The target is a peptidase M48 domain-containing protein from Paenibacillus.

Target sequence: MEDQLFNQTVNELLALSHSKVQVILEPRFQDNRLVGGKYHLASHTIFLYKEEIVRQCCELFGSHLRLKEYIAVVLAHELGHSEDLELEQLAAALDGPLTGRQEAEIRLRIEENAWAYAISLLTEADPYFLHMIMEESLFSYRNQLDRFRIA

Starting minibinder sequence: SEEIRELIDEFSDVAIEADLDGGDPDIEGFSPSGAYFRKIVEKSKDDDELIENLKEWIREQRAKR

Backbone model:
């Protein structure tokens, strides 16, 4: 049943986005990391980790009732990375000499770009649902940048 | 407090490292780390418990690396 939700959601969003990205469904990441989805730039591939996505949905919303909507948001975010025309430039900049602040700024911009795309793709999604997930995703990136504020 | 702020910074570093699969610039991951942080705050009755719970979470995530 969960596999049908994942496959259906992937097919719907690839059609909606007109994307040619490869999407691979895995039950879990090898070392039990807390990552639900992943985009690999070099192979142009999205990985979705089904067990972690289900766990995240339950953690955030207390049940599986909105699982299909949650899968769509996670996938739309990863599609955002896959469609981000700045990503290669920003990733290349991260390999260069940067201050800690510059690195944090670039990492946050990468995530903001992905979320801007996800919002533009999911025009029929509940905006409160989408925004809540976005805020929980951006938390660590925003905090990492915040520690460089001059007080 | 200063200790709690340092732990929040460390929490954020650990969460981002997980997203990036060890800092690989070719990898961009997704996790709702704000929800994990909020759950730790909610289960902590005071600052002492929050410190202990943050340290435990960080230790657990680093053990996975």
């Amino acid at each position: 049943m969960e596999d049908q939700l994942f496959n259906q959601t992937v097919n719907e969003l690839l059609a909606l986005s007109h994307s040619k990205v490869q999407v691979i469904l895995e039950p879990r990441f090898q070392d039990n990391r807390l990552v639900g989805g992943k985009y690999h730039l070099a192979s142009h591939t999205i990985f979705l980790y089904k067990e972690e996505i289900v766990r995240q949905c339950c953690e955030l919303f207390g049940s599986h009732l909105r699982l299909k909507e949650y899968i769509a948001v996670v996938l739309a975010h990863e599609l955002g990375h896959s469609e981000d025309l700045e990503l290669e430039q920003l990733a290349a900049a991260l390999d260069g000499p940067l201050t800690g602040r510059q690195e944090a700024e670039i990492r946050l911009r990468i995530e903001e770009n992905a979320w801007a795309y996800a919002i533009s793709l999911l025009t029929e999604a509940d905006p409160y649902f989408l925004h809540m997930i976005m805020e929980e995703s951006l938390f660590s990136y925003r905090n990492q940048l915040d520690r460089f504020r001059i007080a | 407090s200063e200790e709690i702020r340092e732990l929040i910074d460390e929490f954020s570093d650990v969460a981002i490292e997980a997203d990036l699969d060890g800092g690989d610039p070719d990898i961009e991951g997704f996790s709702p780390s704000g929800a994990y942080f909020r759950k730790i705050v909610e289960k902590s009755k005071d600052d002492d418990e929050l410190i202990e719970n943050l340290k435990e979470w960080i230790r657990e995530q680093r053990a996975k690396r």

All structures and binding effects here are computed rather than measured, and may be mistaken.

## Round 1: P25S+P32I

Both substitutions replace loop prolines in the binder. Pro25 grazes the target's Ala91 and Asp95, while Pro32 rests against its Gln56, Leu60 and Glu136.

The pair is predicted to be neutral, so the starting design remains the parent sequence. Ser25 only brushes the target's Leu41, and Ile32 keeps the proline's partners while adding Glu59. Neither ring seems essential.

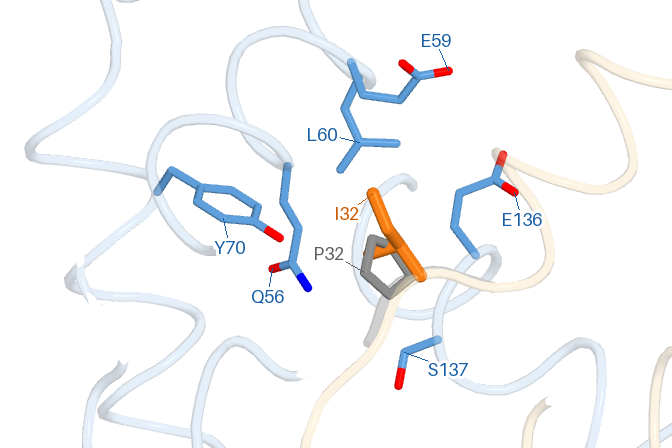
P32I beside target Gln56, Glu59, Leu60 and Glu136, with the old side chain gray, the new one orange and target residues blue. Each close-up shows one of several predicted models, with close polar atoms joined by dashes; the text follows the consensus of the predictions, so the two can differ.

## Round 2: D26V

The binder's Asp26, just before its strand, makes a backbone-to-backbone hydrogen bond with the target's Leu41.

Valine is predicted to be highly deleterious and is dropped. The variant has no reliable docked model, so contacts cannot explain the loss. One possibility is that aspartate supports a loop shape that a beta-branched residue disfavors.

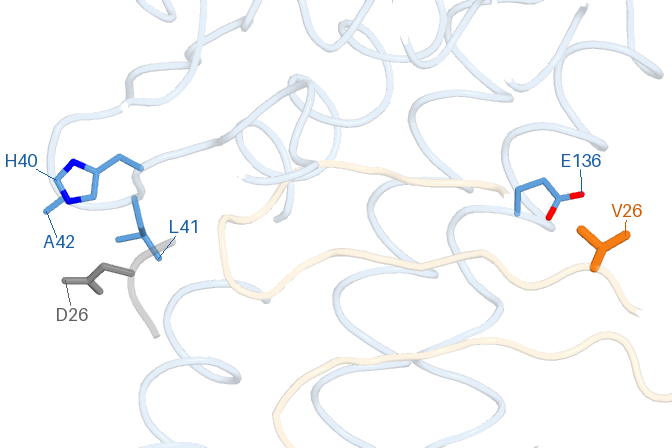
D26V, laid onto the parent's pose, near target His40, Leu41 and Ala42.

## Round 3: G29S

Gly29, in the binder's strand, lightly touches target residues including Val35, Gly37, Lys38 and Glu78.

The serine variant is predicted to bind worse and is set aside. Ser29 presses on the target's Val35, while binder Asp21 loses its salt bridge to target Lys38. Even a small side chain may crowd this spot.

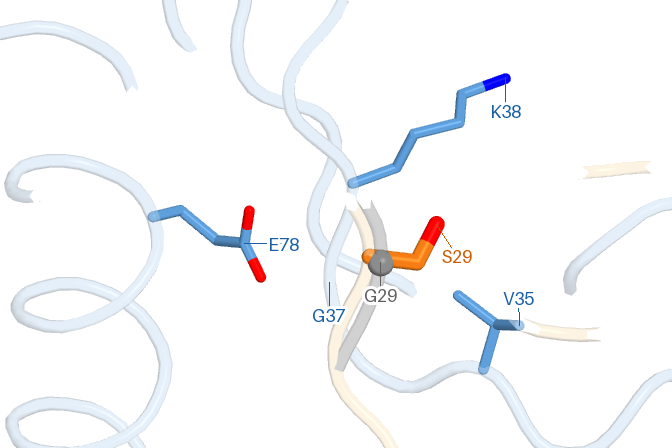
G29S among target Val35, Gly37, Lys38 and Glu78.

## Round 4: E28T

The binder's Glu28 pairs its backbone with the target's Tyr39. Its side chain lies against target His81, Leu87 and Ile110, close to the like charge of Glu111.

This substitution is predicted to diminish binding, and the parent sequence stands. Thr28 keeps the backbone pairing and His81 but no longer reaches Leu87 or Ile110. The lost packing probably outweighs any relief from repulsion.

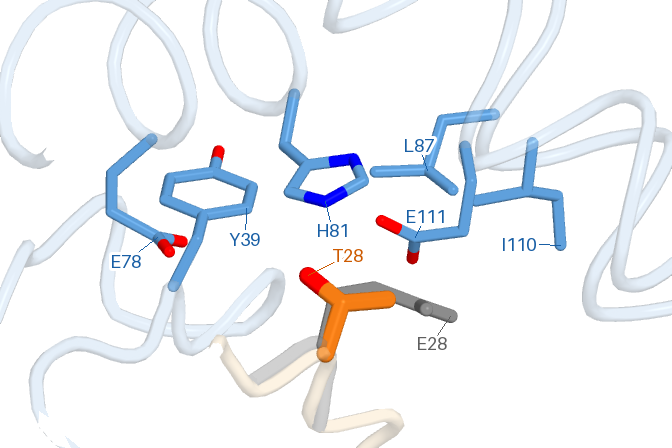
E28T with target Tyr39, His81, Leu87, Ile110 and Glu111.

## Round 5: L20Q

Leu20, at the end of the binder's first helix, leans on the target's Arg107.

Glutamine is predicted to boost binding greatly, and this variant becomes the parent sequence. Gln20 hydrogen-bonds to Arg107, which plausibly suits a charged group better than leucine's hydrocarbon does. Elsewhere, binder Ala18 gains contacts with target Asn32 and Leu34, and the backbone of binder Phe30 bonds to target Glu78, although Asp21 gives up its salt bridge to target Arg33.

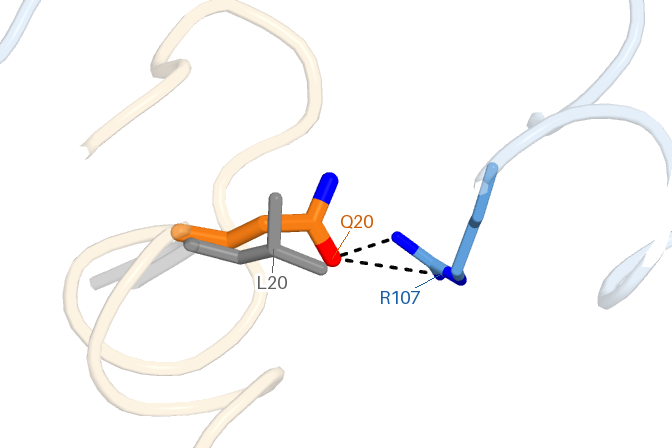
L20Q next to target Arg107.

## Round 6: E28K+P32V

Binder Glu28 sits against the target's His81, Leu87 and Ile110, near Glu111. Binder Pro32 now touches target Gln56 and Leu60.

Together the substitutions are predicted to be harmful, and neither is kept. Lys28 preserves the packing but forms no salt bridge with Glu111, and Val32 adds contact with target Glu136. Binder Phe30, between them, loses target Tyr70 and Glu78. That disturbance may be the cost, though either substitution could cause it.

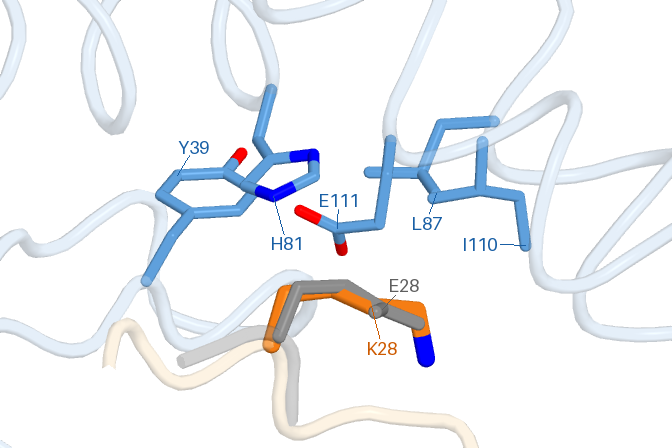
E28K with target Tyr39, His81, Leu87, Ile110 and Glu111.

## Round 7: F11L+E28Q

Phe11, on the binder's first helix, packs against the target's Phe139. Binder Glu28 still lies along target His81, Leu87 and Ile110, beside the negative Glu111.

The combination is predicted to be beneficial, and both substitutions join L20Q in the parent sequence. Leu11 only skims Phe139, which binder Ile8 now contacts. Gln28 retains the glutamate's packing and backbone pairing without its charge. Relief of repulsion is an appealing explanation, but this round cannot divide the credit.

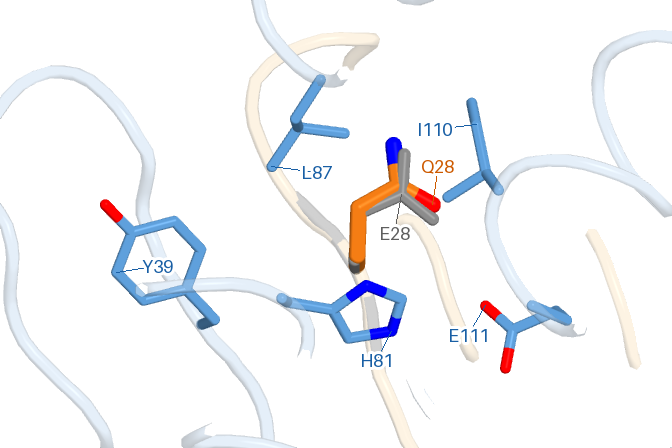
E28Q with target Tyr39, His81, Leu87, Ile110 and Glu111.

## Round 8: S12F

Ser12, on the binder's first helix, sits against the target's Ser140 and hydrogen-bonds to its Asn143.

With phenylalanine, the design is predicted to bind far worse and is discarded. The ring contacts target Phe139, Ser140 and Asn143 but cannot replace the hydrogen bond. Binder Ile8 and Ile16 lose target Phe139 and Arg107 respectively, suggesting that the bulk shifts the helix.

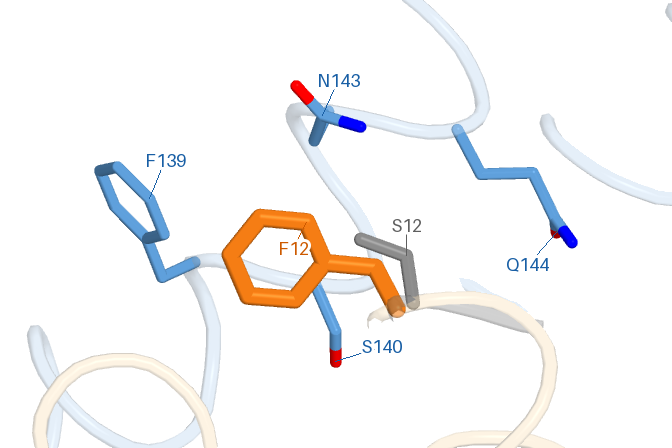
S12F against target Phe139, Ser140, Asn143 and Gln144.

## Round 9: I27V+S33D

The binder's strand residue Ile27 covers target Lys38 and His40. Ser33, opening the binder's second helix, hydrogen-bonds to the backbone of target Glu136 and to both backbone and side chain of Ser140.

This pair is predicted to be deleterious and is left behind. The shorter Val27 loses His40. Asp33 loses the bond to Ser140's backbone and brings a negative charge near Glu136. Either change could be responsible.

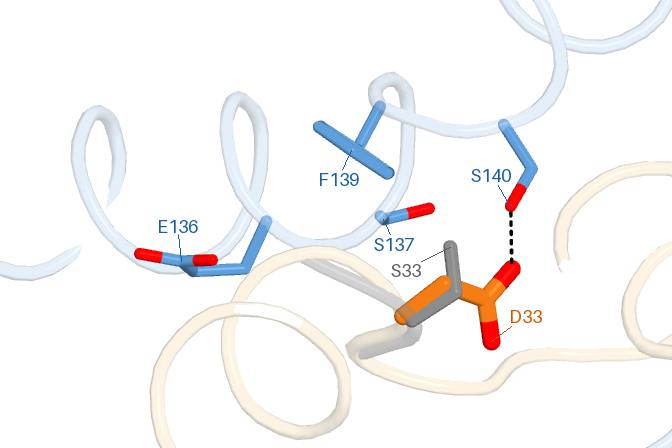
S33D near target Glu136, Ser137, Phe139 and Ser140.

## Round 10: G34M

Gly34, early in the binder's second helix, makes a backbone hydrogen bond with the target's Glu136.

Methionine is predicted to diminish binding, so glycine stays. Met34 keeps the bond and packs against target Glu136 and Phe139, but binder Ala35 and Tyr36 lose their contacts with target Leu60 and Gln56. The added side chain may nudge the helix out of place.

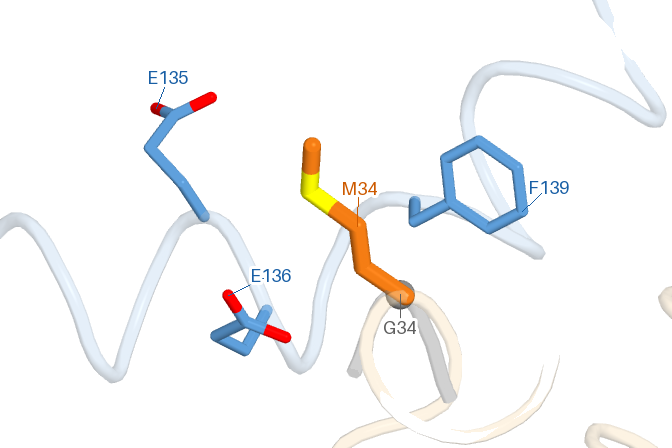
G34M beside target Glu135, Glu136 and Phe139.

## Round 11: R38H

Arg38, further along the binder's second helix, forms a salt bridge with the target's Glu136.

Histidine is predicted to be harmless but offers no gain, and the parent sequence is retained. His38 hardly reaches Glu136, while binder Ala35 settles against it. The salt bridge apparently contributes little, as is common when water competes for the charges.

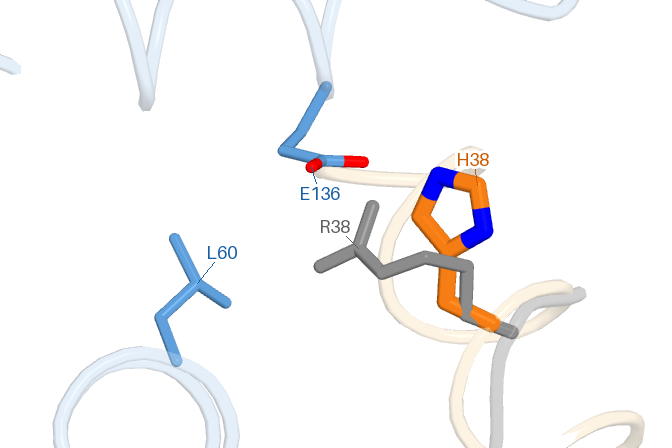
R38H near target Leu60 and Glu136.

## Round 12: F30H

Binder Phe30 pairs its backbone with the target's Gly36 and Gly37. Its ring fills a pocket lined by target Tyr70, Val74, His77, Trp115, Ile133 and Ser137.

The substitution is predicted to be very harmful and is rejected. His30 keeps the backbone pairing and hydrogen-bonds to Ser137, but loses Tyr70 and Ile133. A smaller, polar ring probably underfills this largely hydrophobic pocket and is costlier to bury.

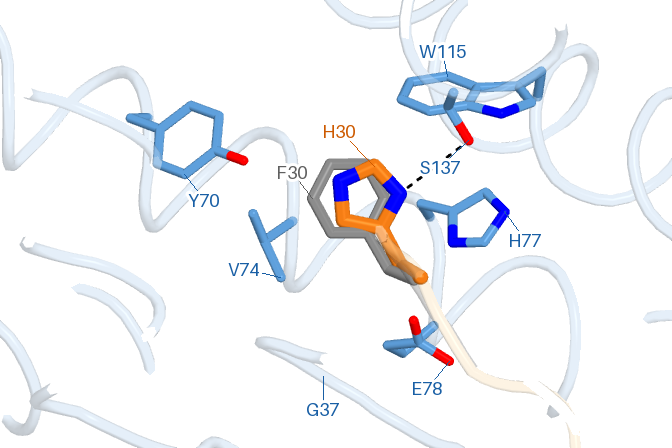
F30H among target Tyr70, Val74, His77, Trp115 and Ser137.

## Round 13: R5Y+R38H

Arg5, early in the binder's first helix, just grazes the target's Ile150. Binder Arg38 has its salt bridge to target Glu136.

The predicted effect is neutral, and both arginines stay. Tyr5 finds no lasting partner, and His38 again makes only slight contact with Glu136. Since R38H alone changes little, position 5 also appears peripheral.

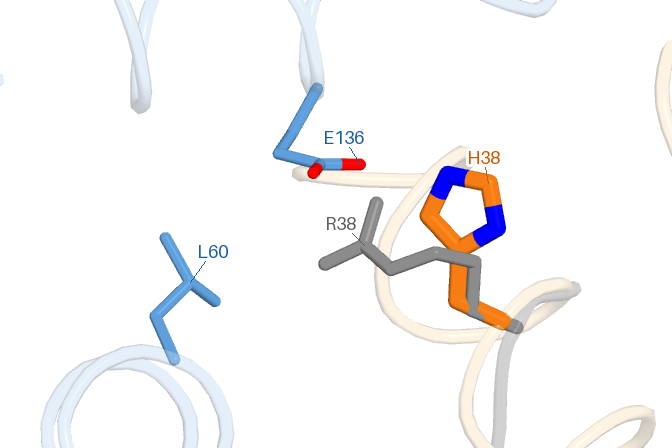
R38H, from the double variant, near target Leu60 and Glu136.

## Round 14: Q20L+Q28E

These substitutions restore the binder's starting residues. Gln20 hydrogen-bonds to target Arg107, and Gln28 packs against target His81, Leu87 and Ile110.

The reversion is predicted to bind much worse, so both glutamines remain. Leu20 touches Arg107 without a hydrogen bond, and Glu28 again puts like charge near target Glu111. The backbone bonds from binder Ala18 and Phe30 to target Asn32 and Glu78 also vanish. Leu11 evidently cannot sustain the gains alone, although the two reversions are not separated here.

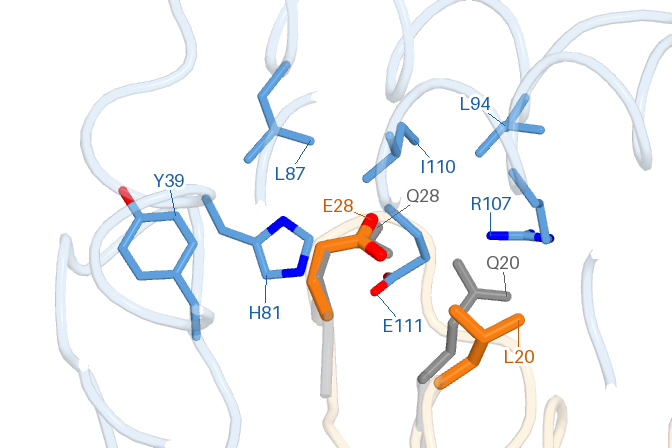
Q20L+Q28E with target His81, Leu87, Arg107, Ile110 and Glu111.

## Round 15: G29H+Y36N

Binder Gly29 lies close to the target's Val35, Gly37 and Lys38. Tyr36, on the binder's second helix, packs on target Leu34 and hydrogen-bonds to its backbone and to Gln56.

These substitutions are predicted to diminish binding sharply and are not adopted. His29 pushes against Val35 and Lys38, while Asn36 gives up the tyrosine's contacts and merely brushes target Glu136. Binder Ile16 and Ala18 lose contacts too. Crowding at 29 and lost reach at 36 may both contribute.

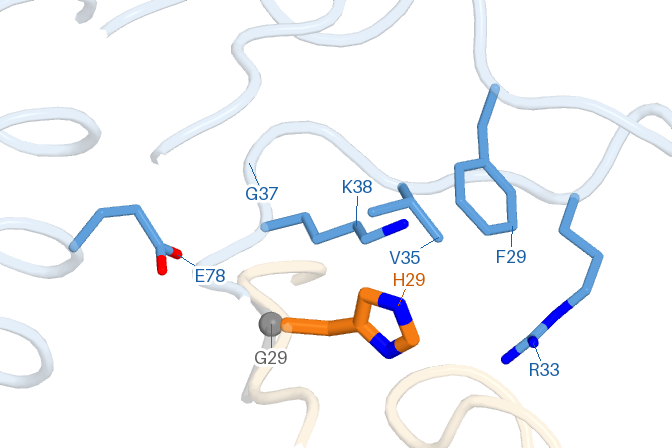
G29H among target Phe29, Arg33, Val35, Gly37 and Lys38.

## Round 16: G29L+Q61E

Binder Gly29 makes only glancing contact with target Val35, Gly37 and Lys38. Gln61, on the binder's third helix, rests on target Leu34.

The variant is predicted to be strongly deleterious, leaving the parent sequence unchanged. Leu29 contacts target Phe29, Val35 and Lys38, and binder Ile16 and Ala18 again lose partners. Glu61 keeps its contact with Leu34, so bulk at 29 is the likelier cause, though the new charge could also matter.

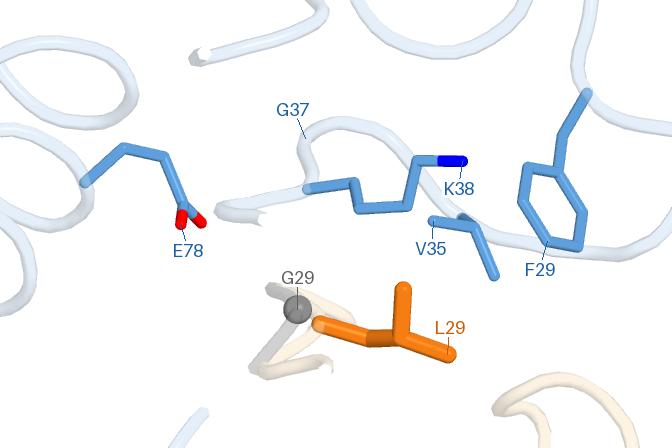
G29L among target Phe29, Val35, Gly37 and Lys38.

## Round 17: I8E+A35E

The binder's Ile8 touches target Phe139. Its Ala35 touches target Leu60 and bonds through the backbone to Glu136.

The two glutamates are predicted to be harmless, with no advantage that would carry them forward. Glu8 contacts Phe139 and target Asn143. Glu35 keeps the alanine's interactions despite the like charge of Glu136. Both sites may be open enough for water to screen the charges.

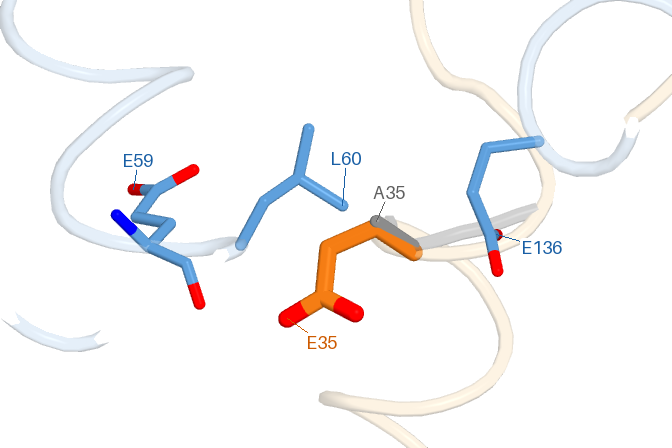
A35E near target Glu59, Leu60 and Glu136.

## Round 18: G29W+R38Y

Binder Gly29 skims target Val35, Gly37 and Lys38, and binder Arg38 pairs with the charge of target Glu136.

This variant is predicted to bind far worse and is not retained. Trp29 meets target Phe29, Val35 and Lys38, while Tyr38 lies against target Glu135, Glu136 and Phe139. Binder Ile16 and Ala18 lose contacts just as with His29 and Leu29. The recurring pattern points to crowding at 29, although R38Y is untested alone.

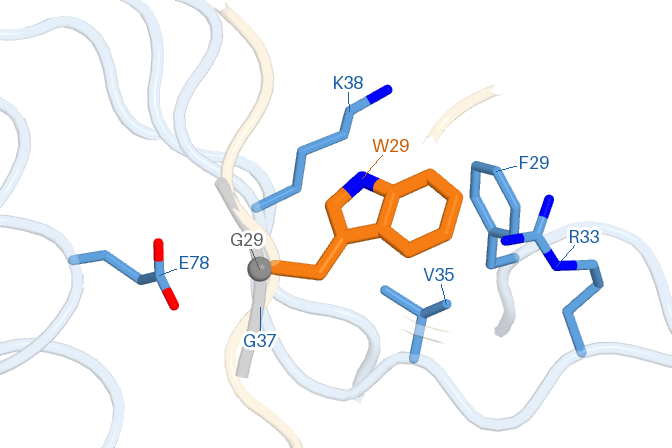
G29W among target Phe29, Arg33, Val35, Gly37 and Lys38.

## Round 19: K64R

Lys64, near the end of the binder's third helix, has slight contact with target Asp31 and Arg33.

Arginine is predicted to be neutral, and lysine stays. Arg64 sits near the like charge of Arg33, but exchanging one positive residue for another at the rim probably matters little.

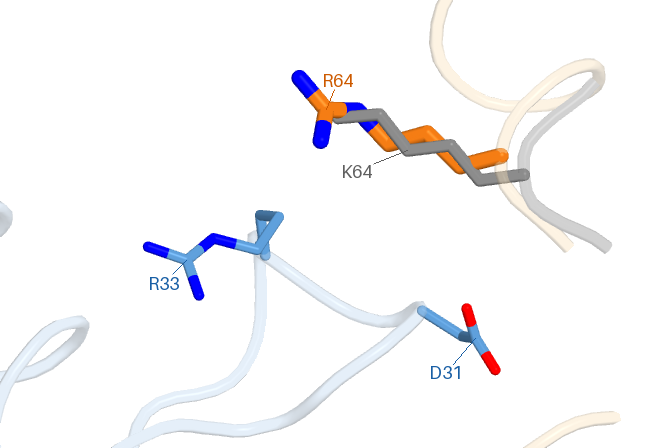
K64R near target Asp31 and Arg33.

## What the target wants

The best design comes from round 7. It carries F11L+L20Q+E28Q and is predicted to bind far better than the starting design.

Final sequence: SEEIRELIDELSDVAIEADQDGGDPDIQGFSPSGAYFRKIVEKSKDDDELIENLKEWIREQRAKR

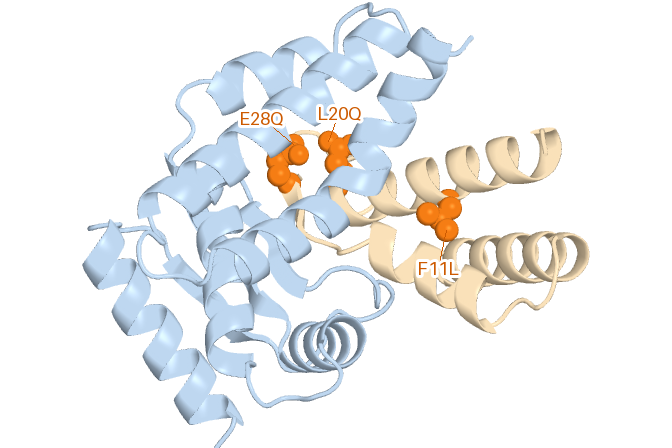
The final complex, with the target pale blue, the binder pale orange and the side chains that differ from the start shown as orange spheres.

The predictions favor a binder strand that pairs with the target's Gly36 to Leu41 segment. It should be preceded by aspartate rather than valine at 26, and carry glycine at 29 and phenylalanine at 30 to fill the hydrophobic pocket. At 28 they favor a long, neutral side chain that reaches target Leu87 and Ile110 without repelling Glu111, though glutamine's benefit is never isolated.

On the binder's first helix, the clearest predicted gain comes from glutamine at 20, hydrogen-bonding to target Arg107. The small, polar Ser12 suits target Asn143, and Gly34 lets the second helix sit close to target Glu136. Binder Ile27, Ser33 and Tyr36 are worth keeping, on evidence from paired substitutions only. Positions 5, 8, 25, 35, 38 and 64 appear more tolerant.

The predictions disfavor a short side chain at 28, a polar ring at 30, and added bulk at 12, 29 or 34, where new contacts come at the expense of existing ones.